The target is a YlxR domain-containing protein from Chloroflexota. Its binding site is a mostly helical surface with an adjoining loop, rich in glutamate and arginine, with a few nonpolar side chains among the charges.

Target sequence: MVKTQIPRPRHIPQRTCVACGGKKPKRELVRIIRTASGAAEVDPTGKRSGRGAYFCKAQACWESGLRRDRLEHVLRTKIGPENRQHLLEYGGGFTDGREREFEGAEGEAR

Starting nanobody sequence: QVQLQESGGGLVQAGGSLRLSCAASGNISSLYPMGWYRQAPGKEREFVAAITYLGTTNYADSVKGRFTISRDNAKNTVYLQMNSLKPEDTAVYYCASGRRKYWGQGTQVTVSS

Co-folded model of the target and the binder:
Amino acid sequence: MVKTQIPRPRHIPQRTCVACGGKKPKRELVRIIRTASGAAEVDPTGKRSGRGAYFCKAQACWESGLRRDRLEHVLRTKIGPENRQHLLEYGGGFTDGREREFEGAEGEAR
Amino acid sequence: QVQLQESGGGLVQAGGSLRLSCAASGNISSLYPMGWYRQAPGKEREFVAAITYLGTTNYADSVKGRFTISRDNAKNTVYLQMNSLKPEDTAVYYCASGRRKYWGQGTQVTVSS
Repeated sequence: MVKTQIPRPRHIPQRTCVACGGKKPKRELVRIIRTASGAAEVDPTGKRSGRGAYFCKAQACWESGLRRDRLEHVLRTKIGPENRQHLLEYGGGFTDGREREFEGAEGEAR
Repeated sequence: QVQLQESGGGLVQAGGSLRLSCAASGNISSLYPMGWYRQAPGKEREFVAAITYLGTTNYADSVKGRFTISRDNAKNTVYLQMNSLKPEDTAVYYCASGRRKYWGQGTQVTVSS
């Protein structure tokens, strides 16, 4: 924002990527939420209720974060191989910041 | 048109080894994970192993320590080295890519006791 204002500023929440530790505006991250069944799913709108975690829109962060137990720790759940595979498939679309290929190619859970 | 071609299946004795290959052709992005699923008669298809473009692997618990997946990105080919095979590994093995949009025709693996 370019100007000092008296009105209450817009809420611009920041979140931390669980893989790299980078702090970024929420819109620059992808939210992963724990569902009622204990599975981890991408929350594309960021509006689903529940405990969430965030990754950068970068393939390396998804692979690093899913190779370790950081996502499981933050979400307080276990992520089985099939669930992990779906998340790795989602993160695989973030090469060179190209989000649109990922969104158009996904055929399942988002 | 995207095609996935499996090879390397066959009949093997328990305790033996097989190496499966899956070659991708057509206009498929090499950036997608590639991997293997299997389906035994009367059972649902199940995840076996996959590998990302950057080399991150993922294995079903039932195959960890026995199966190894690898990838040649220049050839868009993945390999599944299957060691210490058991009769319960008997199934049709399918290669998948493109976030499971594309599937091969399957290759039969039969492990005799």

Every structure and outcome described here is predicted by computer, and none has been measured.

At the start, the nanobody's CDR2 loop lies against the helices. Its Thr52 and Thr56 hydrogen bond to target Glu63, and its Asn58 to target Pro81, Arg84 and Gln85. In CDR3, Arg99 and Arg100 meet target Glu89, as does Pro33 of CDR1, while framework Phe47 covers target Pro81, Glu82 and Gln85. Each step mutates the best design so far and is compared with it.

Step 1 changes lysine 101 to arginine in CDR3, where the lysine has no lasting contact with the target. By the model, the variant is far less likely to bind, and it cannot be placed reliably on the target. The charge is conserved, and the contacts do not explain the loss.

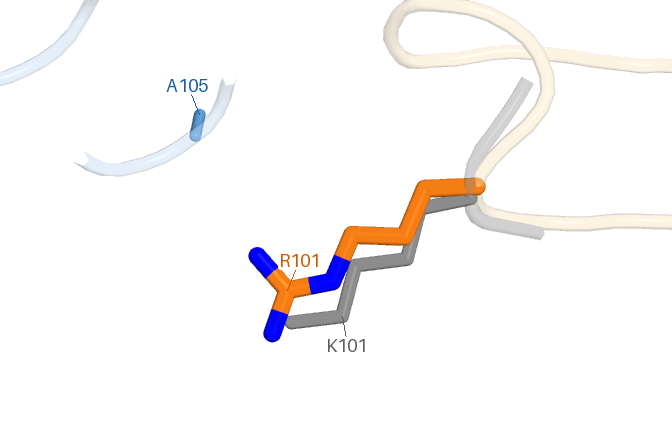
Lysine 101 to arginine, overlaid on the earlier pose near target Ala105, with the old side chain gray, the new one orange and the target blue. Here and below, any dashes link polar atoms that lie close in one sampled model; some don't hold up in repeat predictions, and the text doesn't count them.

Step 2 changes leucine 54 to phenylalanine and asparagine 58 to aspartate, both in CDR2. Leu54 rests against target Gln59 and Glu63, while Asn58 hydrogen bonds to target Arg84, Gln85 and the Pro81 backbone. The pair is predicted to diminish binding sharply, and no dependable complex emerges. Aspartate lacks the amide hydrogen that a backbone carbonyl accepts, which may matter, although either mutation could be responsible.

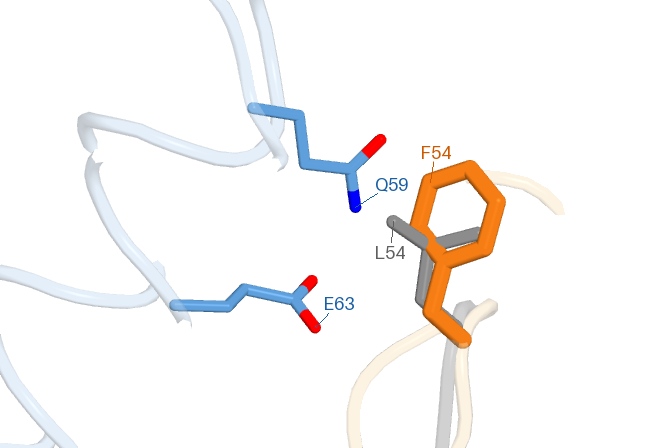
Leucine 54 to phenylalanine, overlaid on the earlier pose beside target Gln59 and Glu63.

Step 3 changes tyrosine 59 to phenylalanine at a CDR2 position that only grazes target Pro81. The mutation is predicted to be harmless, but offers no gain and is not kept. Phenylalanine makes the same glancing contact, suggesting that the hydroxyl contributes little.

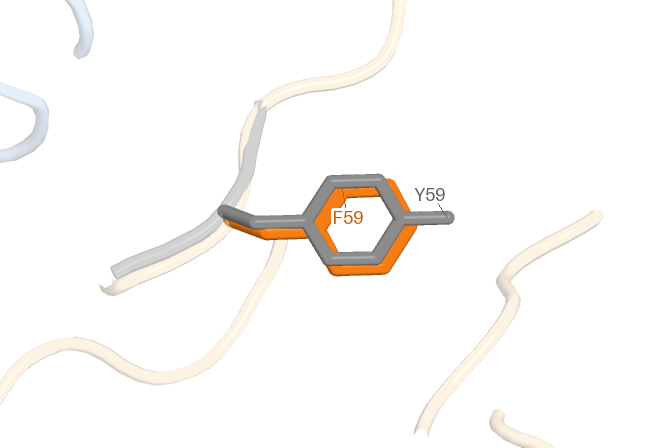
Tyrosine 59 to phenylalanine, with no target residue near enough to draw.

Step 4 changes leucine 54 to tyrosine and asparagine 58 to tyrosine. The leucine lies on target Gln59 and Glu63, and the asparagine, besides its hydrogen bonds, fits against target Arg84 and Leu88. This variant is expected to be a much weaker binder, and its position is uncertain. A bulky ring may not fit where the small amide sits, though that mutation is not tested alone.

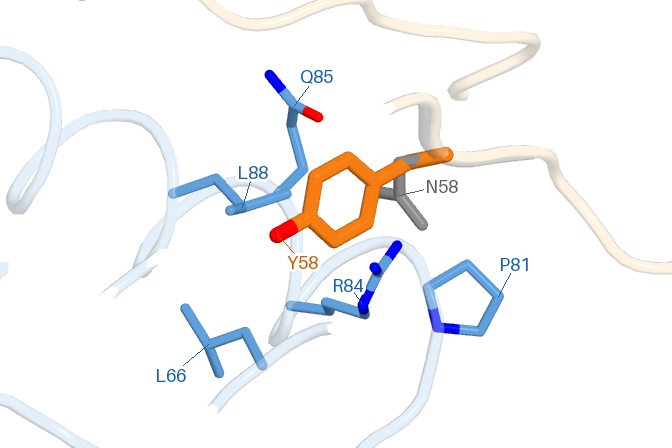
Asparagine 58 to tyrosine, overlaid on the earlier pose among target Pro81, Arg84, Gln85 and Leu88.

Step 5 changes serine 30 to arginine in CDR1, where the serine has no regular partner on the target. The mutation is predicted to boost binding and is carried forward. The nanobody shifts, yet its Arg30 finds no persistent partner either, so direct contacts do not explain the gain. Longer-range attraction to the target's acidic loop is one possibility.

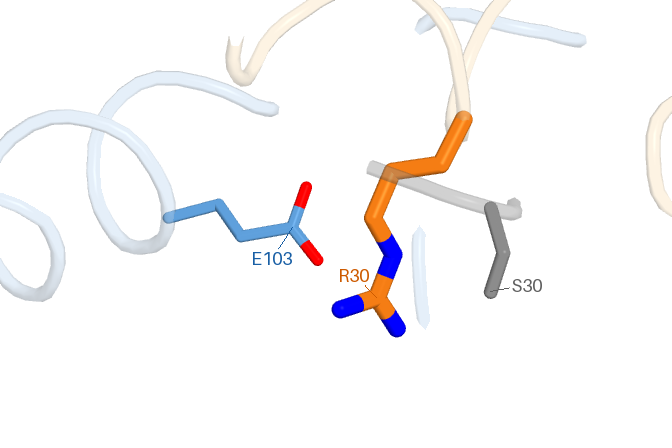
Serine 30 to arginine, near target Glu103.

Step 6 changes leucine 31 to lysine and proline 33 to lysine. These CDR1 residues touch target Thr95 and Glu89, respectively. Together the mutations are predicted to be very harmful, leaving no trustworthy pose. Long, charged side chains may substitute poorly for nonpolar packing, even beside an acidic surface.

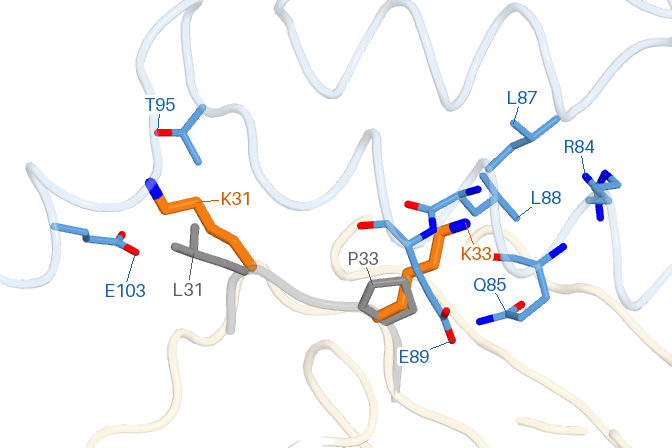
Leucine 31 to lysine and proline 33 to lysine, overlaid on the earlier pose near target Leu88, Glu89 and Thr95.

Step 7 changes arginine 30 to methionine and leucine 31 to phenylalanine. Binder Arg30 has no stable contact, and Leu31 leans on target Thr95. Binding becomes far less likely, by the model, and no clear arrangement is found. Losing the charge gained in step 5 could be responsible, as could crowding by the new ring.

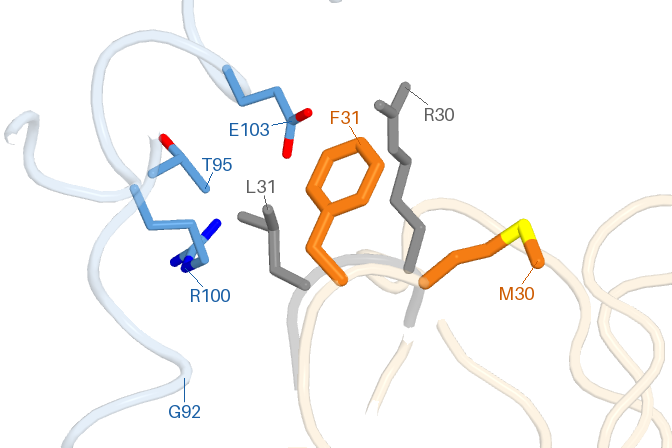
Arginine 30 to methionine and leucine 31 to phenylalanine, overlaid on the earlier pose near target Gly92, Thr95, Arg100 and Glu103.

Step 8 changes leucine 54 to tyrosine and arginine 99 to phenylalanine. Leu54 touches target Gln59 and Glu63, while Arg99 in CDR3 lies along target Glu89 and Tyr90 and hydrogen bonds to their backbone. A weaker binder is expected. Tyr54 keeps the leucine's partners, and Phe99 rests on target Glu89 and Gly92. As the pose moves, binder Thr56 gains packing against target Arg67 and binder Arg100 leaves target His86. Phenylalanine's ring cannot replace the arginine's hydrogen bonds, a plausible cost.

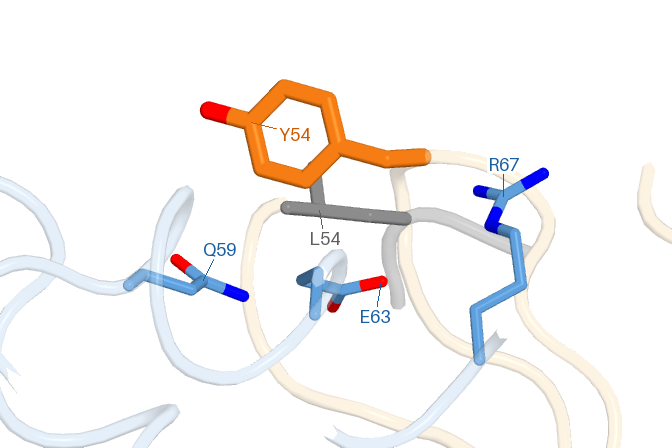
Leucine 54 to tyrosine, beside target Gln59, Glu63 and Arg67.

Step 9 changes tyrosine 32 to isoleucine, threonine 57 to valine and asparagine 58 to glycine. Tyr32 in CDR1 brushes target Glu89, Gly92 and Gly93. In CDR2, the Thr57 backbone hydrogen bonds to target Arg84, and Asn58 bonds to target Pro81, Arg84 and Gln85. The combination is predicted to diminish binding greatly and gives no reliable structure for the complex. Glycine removes the asparagine's entire side chain, a likely contributor among these changes.

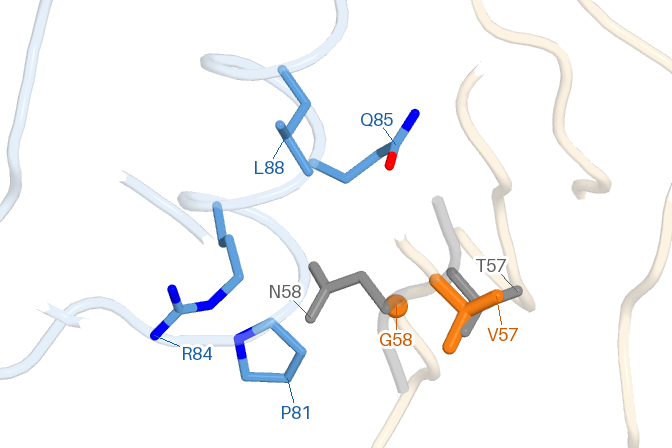
Threonine 57 to valine and asparagine 58 to glycine, with target Pro81, Arg84, Gln85 and Leu88.

Step 10 changes leucine 54 to aspartate and arginine 99 to tyrosine. The former contacts target Gln59 and Glu63, the latter target Glu89 and Tyr90. By the model, this design is much less likely to bind, with no settled placement. Aspartate may repel target Glu63, while tyrosine gives up a positive charge near target Glu89.

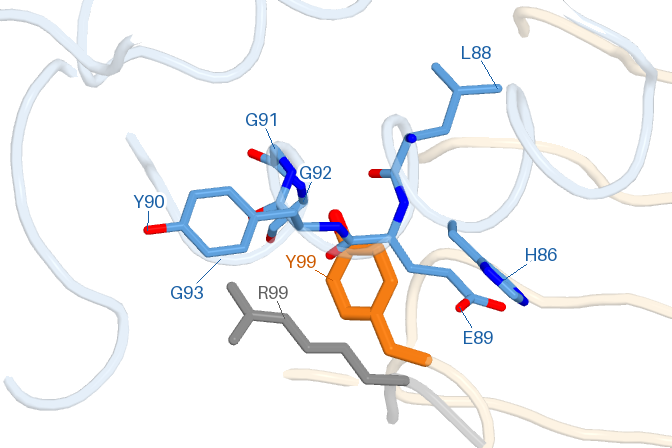
Arginine 99 to tyrosine, overlaid on the earlier pose near target Glu89, Tyr90 and Gly92.

Step 11 changes isoleucine 28 to proline, leucine 31 to phenylalanine and arginine 100 to glycine. In CDR1, Ile28 has no consistent contact and Leu31 touches target Thr95. Binder Arg100 lies against target His86 and forms a salt bridge with target Glu89. The set is predicted to be severely harmful, and the interface is left undefined. Removal of the salt bridge is a reasonable suspect, but proline and glycine can also reshape loops.

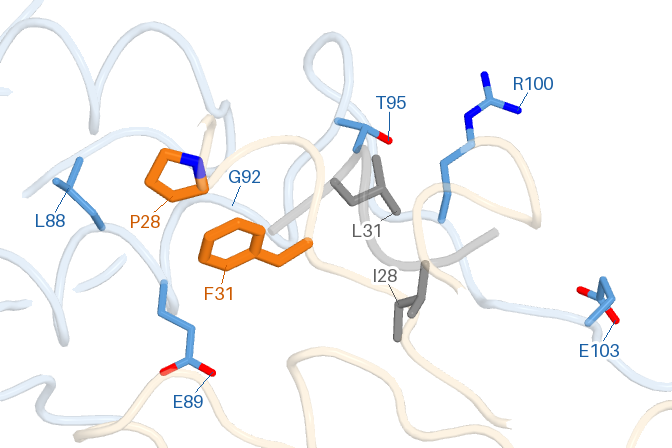
Isoleucine 28 to proline and leucine 31 to phenylalanine, with target Gly92, Thr95, Arg100 and Glu103.

Step 12 changes asparagine 27 to threonine, arginine 30 to asparagine and threonine 56 to arginine. Neither CDR1 residue holds a steady contact, whereas Thr56 hydrogen bonds to target Glu63 and Arg67 and touches target Leu88. The result is expected to be a far weaker binder, and it has no convincing pose. Arginine at 56 may crowd or repel target Arg67, and the predicted benefit of binder Arg30 is presumably lost too.

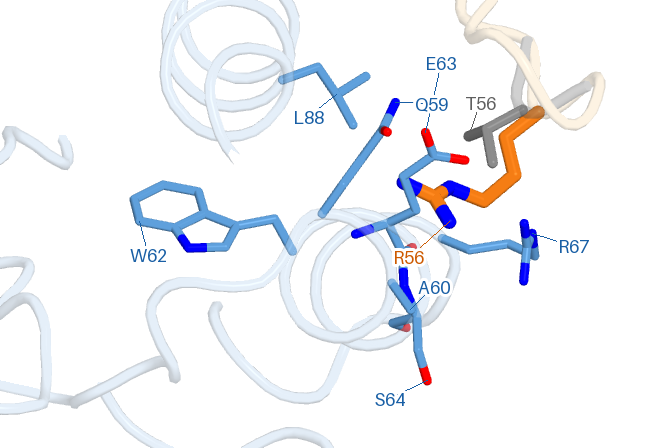
Threonine 56 to arginine, overlaid on the earlier pose among target Glu63, Arg67 and Leu88.

Step 13 changes proline 33 to histidine and arginine 100 to glutamine. Both touch target Glu89, the arginine through a salt bridge while also contacting target His86. The mutations are predicted to diminish binding. His33 meets target Leu88 and Glu89 and hydrogen bonds to the Leu88 backbone, while Gln100 hydrogen bonds to Glu89. In the shifted pose, binder Tyr32 gains target Gln59 and Glu63, but binder Arg99 loses target Tyr90. The new contacts apparently fail to make up for the lost ones, including the salt bridge.

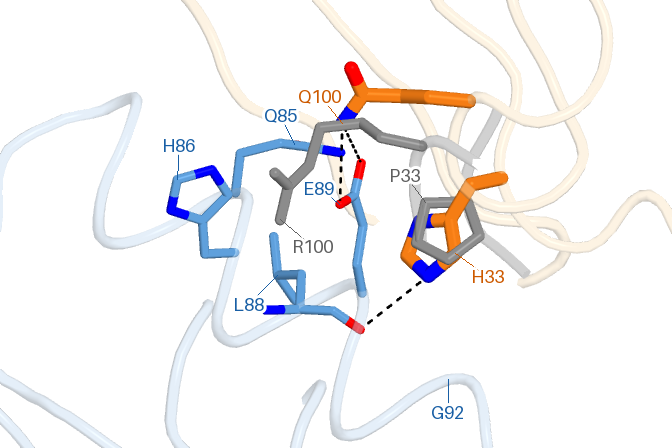
Proline 33 to histidine and arginine 100 to glutamine, around target His86, Leu88 and Glu89.

Step 14 changes leucine 54 to phenylalanine and arginine 100 to glycine. The leucine sits against target Gln59 and Glu63, and the arginine against target His86 and Glu89. A much weaker binder is expected. The nanobody repositions, putting Phe54 on target Leu66, Arg67 and Leu88 and leaving Gly100 without a lasting partner. This fits the idea that the salt bridge anchors CDR3, although the ring may also draw CDR2 toward a different patch.

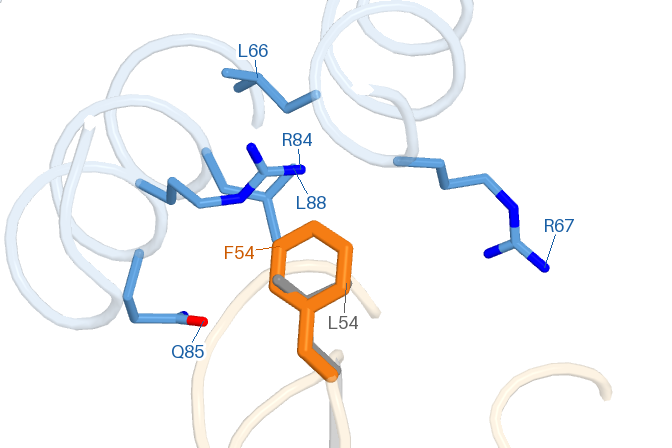
Leucine 54 to phenylalanine, with the old binder overlaid on the new pose near target Leu66, Arg67 and Leu88.

Step 15 changes tyrosine 32 to aspartate, leucine 54 to phenylalanine and threonine 56 to serine. Tyr32 skims target Glu89, Gly92 and Gly93, Leu54 touches target Gln59 and Glu63, and Thr56 bonds to target Glu63 and Arg67. The trio is predicted to be very harmful, with no credible placement. Aspartate brings negative charge toward an acidic surface and serine offers less packing, and either may contribute.

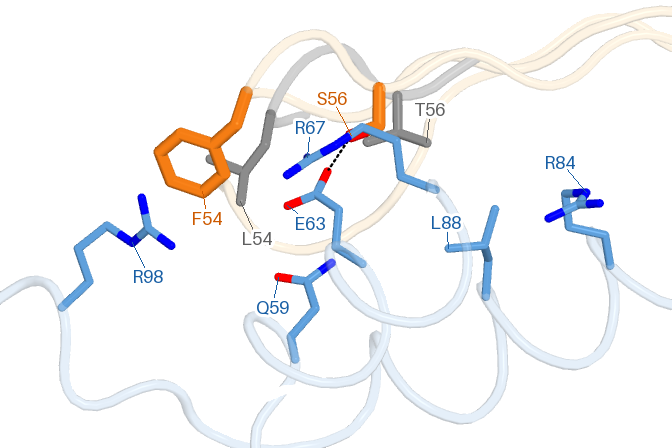
Leucine 54 to phenylalanine and threonine 56 to serine, with target Gln59, Glu63, Arg67 and Leu88.

Step 16 changes threonine 56 to glutamine. The threonine hydrogen bonds to target Glu63 and Arg67 and nestles against Glu63 and Leu88. By the model, the variant is less likely to bind. Gln56 lies on target Arg67 and bonds to target Arg84 and the Glu63 backbone, while binder Leu54 loses target Gln59. The longer, more flexible side chain probably fits less well than a compact, branched one, despite finding hydrogen bonds.

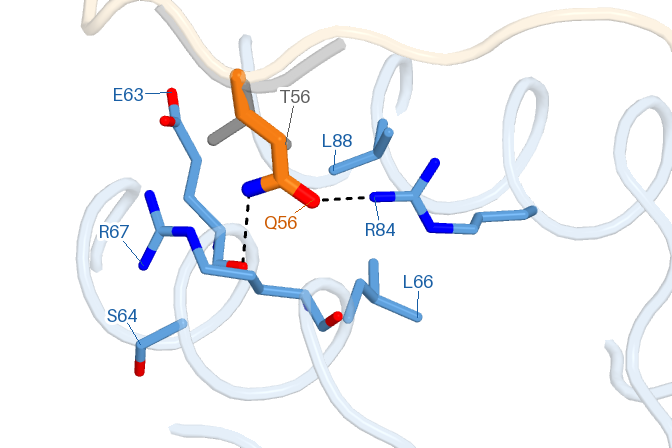
Threonine 56 to glutamine, among target Glu63, Arg67, Arg84 and Leu88.

Step 17 changes threonine 56 to isoleucine and arginine 99 to glutamine. Thr56 hydrogen bonds to target Glu63 and Arg67, and Arg99 to the backbone of target Glu89 and Tyr90. The pair is predicted to be helpful, and both join Arg30 in the best design so far. Ile56 packs against target Glu63 and Arg67, while Gln99 retains the packing and backbone bond at target Glu89.

The pose adjusts, bringing binder Pro33 and Thr52 onto target Leu88 and letting the binder's Tyr53 backbone bond to target Glu63. Binder Phe47, Leu54 and Arg100 lose target Pro81, Gln59 and His86, respectively. Isoleucine keeps threonine's branched shape and may suit the hydrocarbon stems of its charged neighbours, but the gain cannot be assigned to either mutation alone.

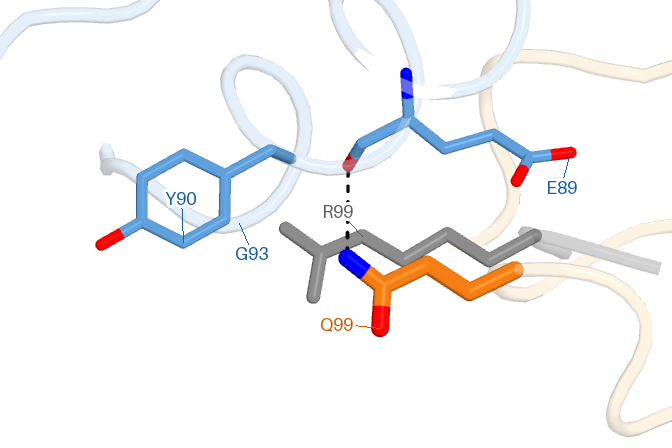
Arginine 99 to glutamine, beside target Glu89, Tyr90 and Gly93.

Step 18 changes proline 33 to isoleucine, leucine 54 to tyrosine and isoleucine 56 to valine. Pro33 touches target Leu88 and Glu89, and Ile56 target Glu63 and Arg67. Leu54 now rests on target Ala60 and Glu63, bonding to the latter through its backbone. This design is expected to be a stronger binder, and all three mutations are kept. Ile33 and Val56 retain their predecessors' partners, while Tyr54 spans from target Glu63 to Arg98, Glu99 and Phe102 in the target's loop.

With the accompanying shift, binder Arg30 forms a salt bridge with target Glu99, bonds to the backbone of target Arg100 and contacts target Phe102. Binder Thr52 loses its packing and Tyr53 its backbone bond. Engaging the loop plausibly outweighs these losses. Tyr54 also appears in the discarded variants of steps 4 and 8, so any benefit seems to depend on its companions.

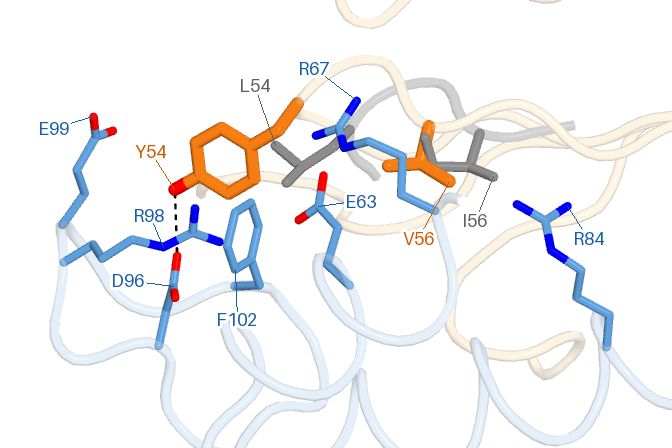
Leucine 54 to tyrosine and isoleucine 56 to valine, with target Glu63, Arg67, Arg98, Glu99 and Phe102.

Step 19 changes valine 56 to serine, where the valine lies against target Glu63 and Arg67. The mutation is predicted to diminish binding. Ser56 touches and hydrogen bonds to Glu63 but loses Arg67. Binder Thr52 regains packing on target Glu63, while binder Arg30 loses its salt bridge to target Glu99. As in step 16, branched packing appears to be worth more here than a new hydrogen bond.

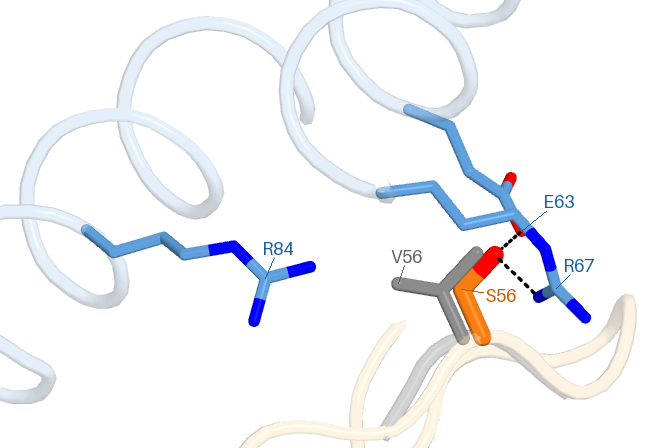
Valine 56 to serine, near target Glu63, Arg67 and Arg84.

The best design overall comes from step 18 and is, by the model, far more likely to bind than the starting nanobody, with a confidently predicted interface. Its net mutations are serine 30 to arginine, proline 33 to isoleucine, leucine 54 to tyrosine, threonine 56 to valine and arginine 99 to glutamine.

Final sequence: QVQLQESGGGLVQAGGSLRLSCAASGNISRLYIMGWYRQAPGKEREFVAAITYYGVTNYADSVKGRFTISRDNAKNTVYLQMNSLKPEDTAVYYCASGQRKYWGQGTQVTVSS

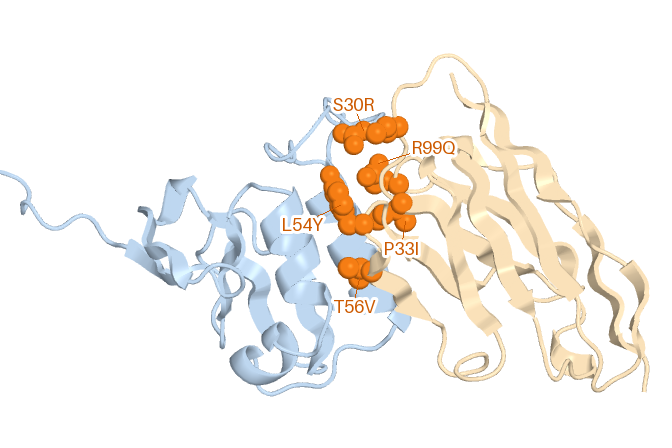
The whole final complex, with the target pale blue, the binder pale orange and the side chains that differ from the start as orange spheres.

The predictions favor a binder that keeps its polar anchors on the helices: Asn58 against target Pro81, Arg84 and Gln85, and Arg100 paired with target Glu89. Every variant replacing either fares worse, although each also carries other mutations. Between these anchors, the favored side chains are nonpolar and branched, with isoleucine at 33 on target Leu88 and Glu89, and valine or isoleucine at 56 on target Glu63 and Arg67. Binder Tyr32 and Thr52 supply hydrogen bonds to Glu63, and position 99 suits a flexible donor such as glutamine that can reach the target backbone. Toward the target's loop, the predictions favor arginine at 30 and, in this setting, tyrosine at 54, both meeting target Glu99 and Phe102.

They argue against serine or glutamine at binder position 56 and arginine at 101, each tested alone. On the less certain evidence of combined mutations, they also disfavor lysine or phenylalanine at 31, lysine or histidine at 33, aspartate at 32 or 54, phenylalanine at 54, arginine at 56 and aromatic rings at 99.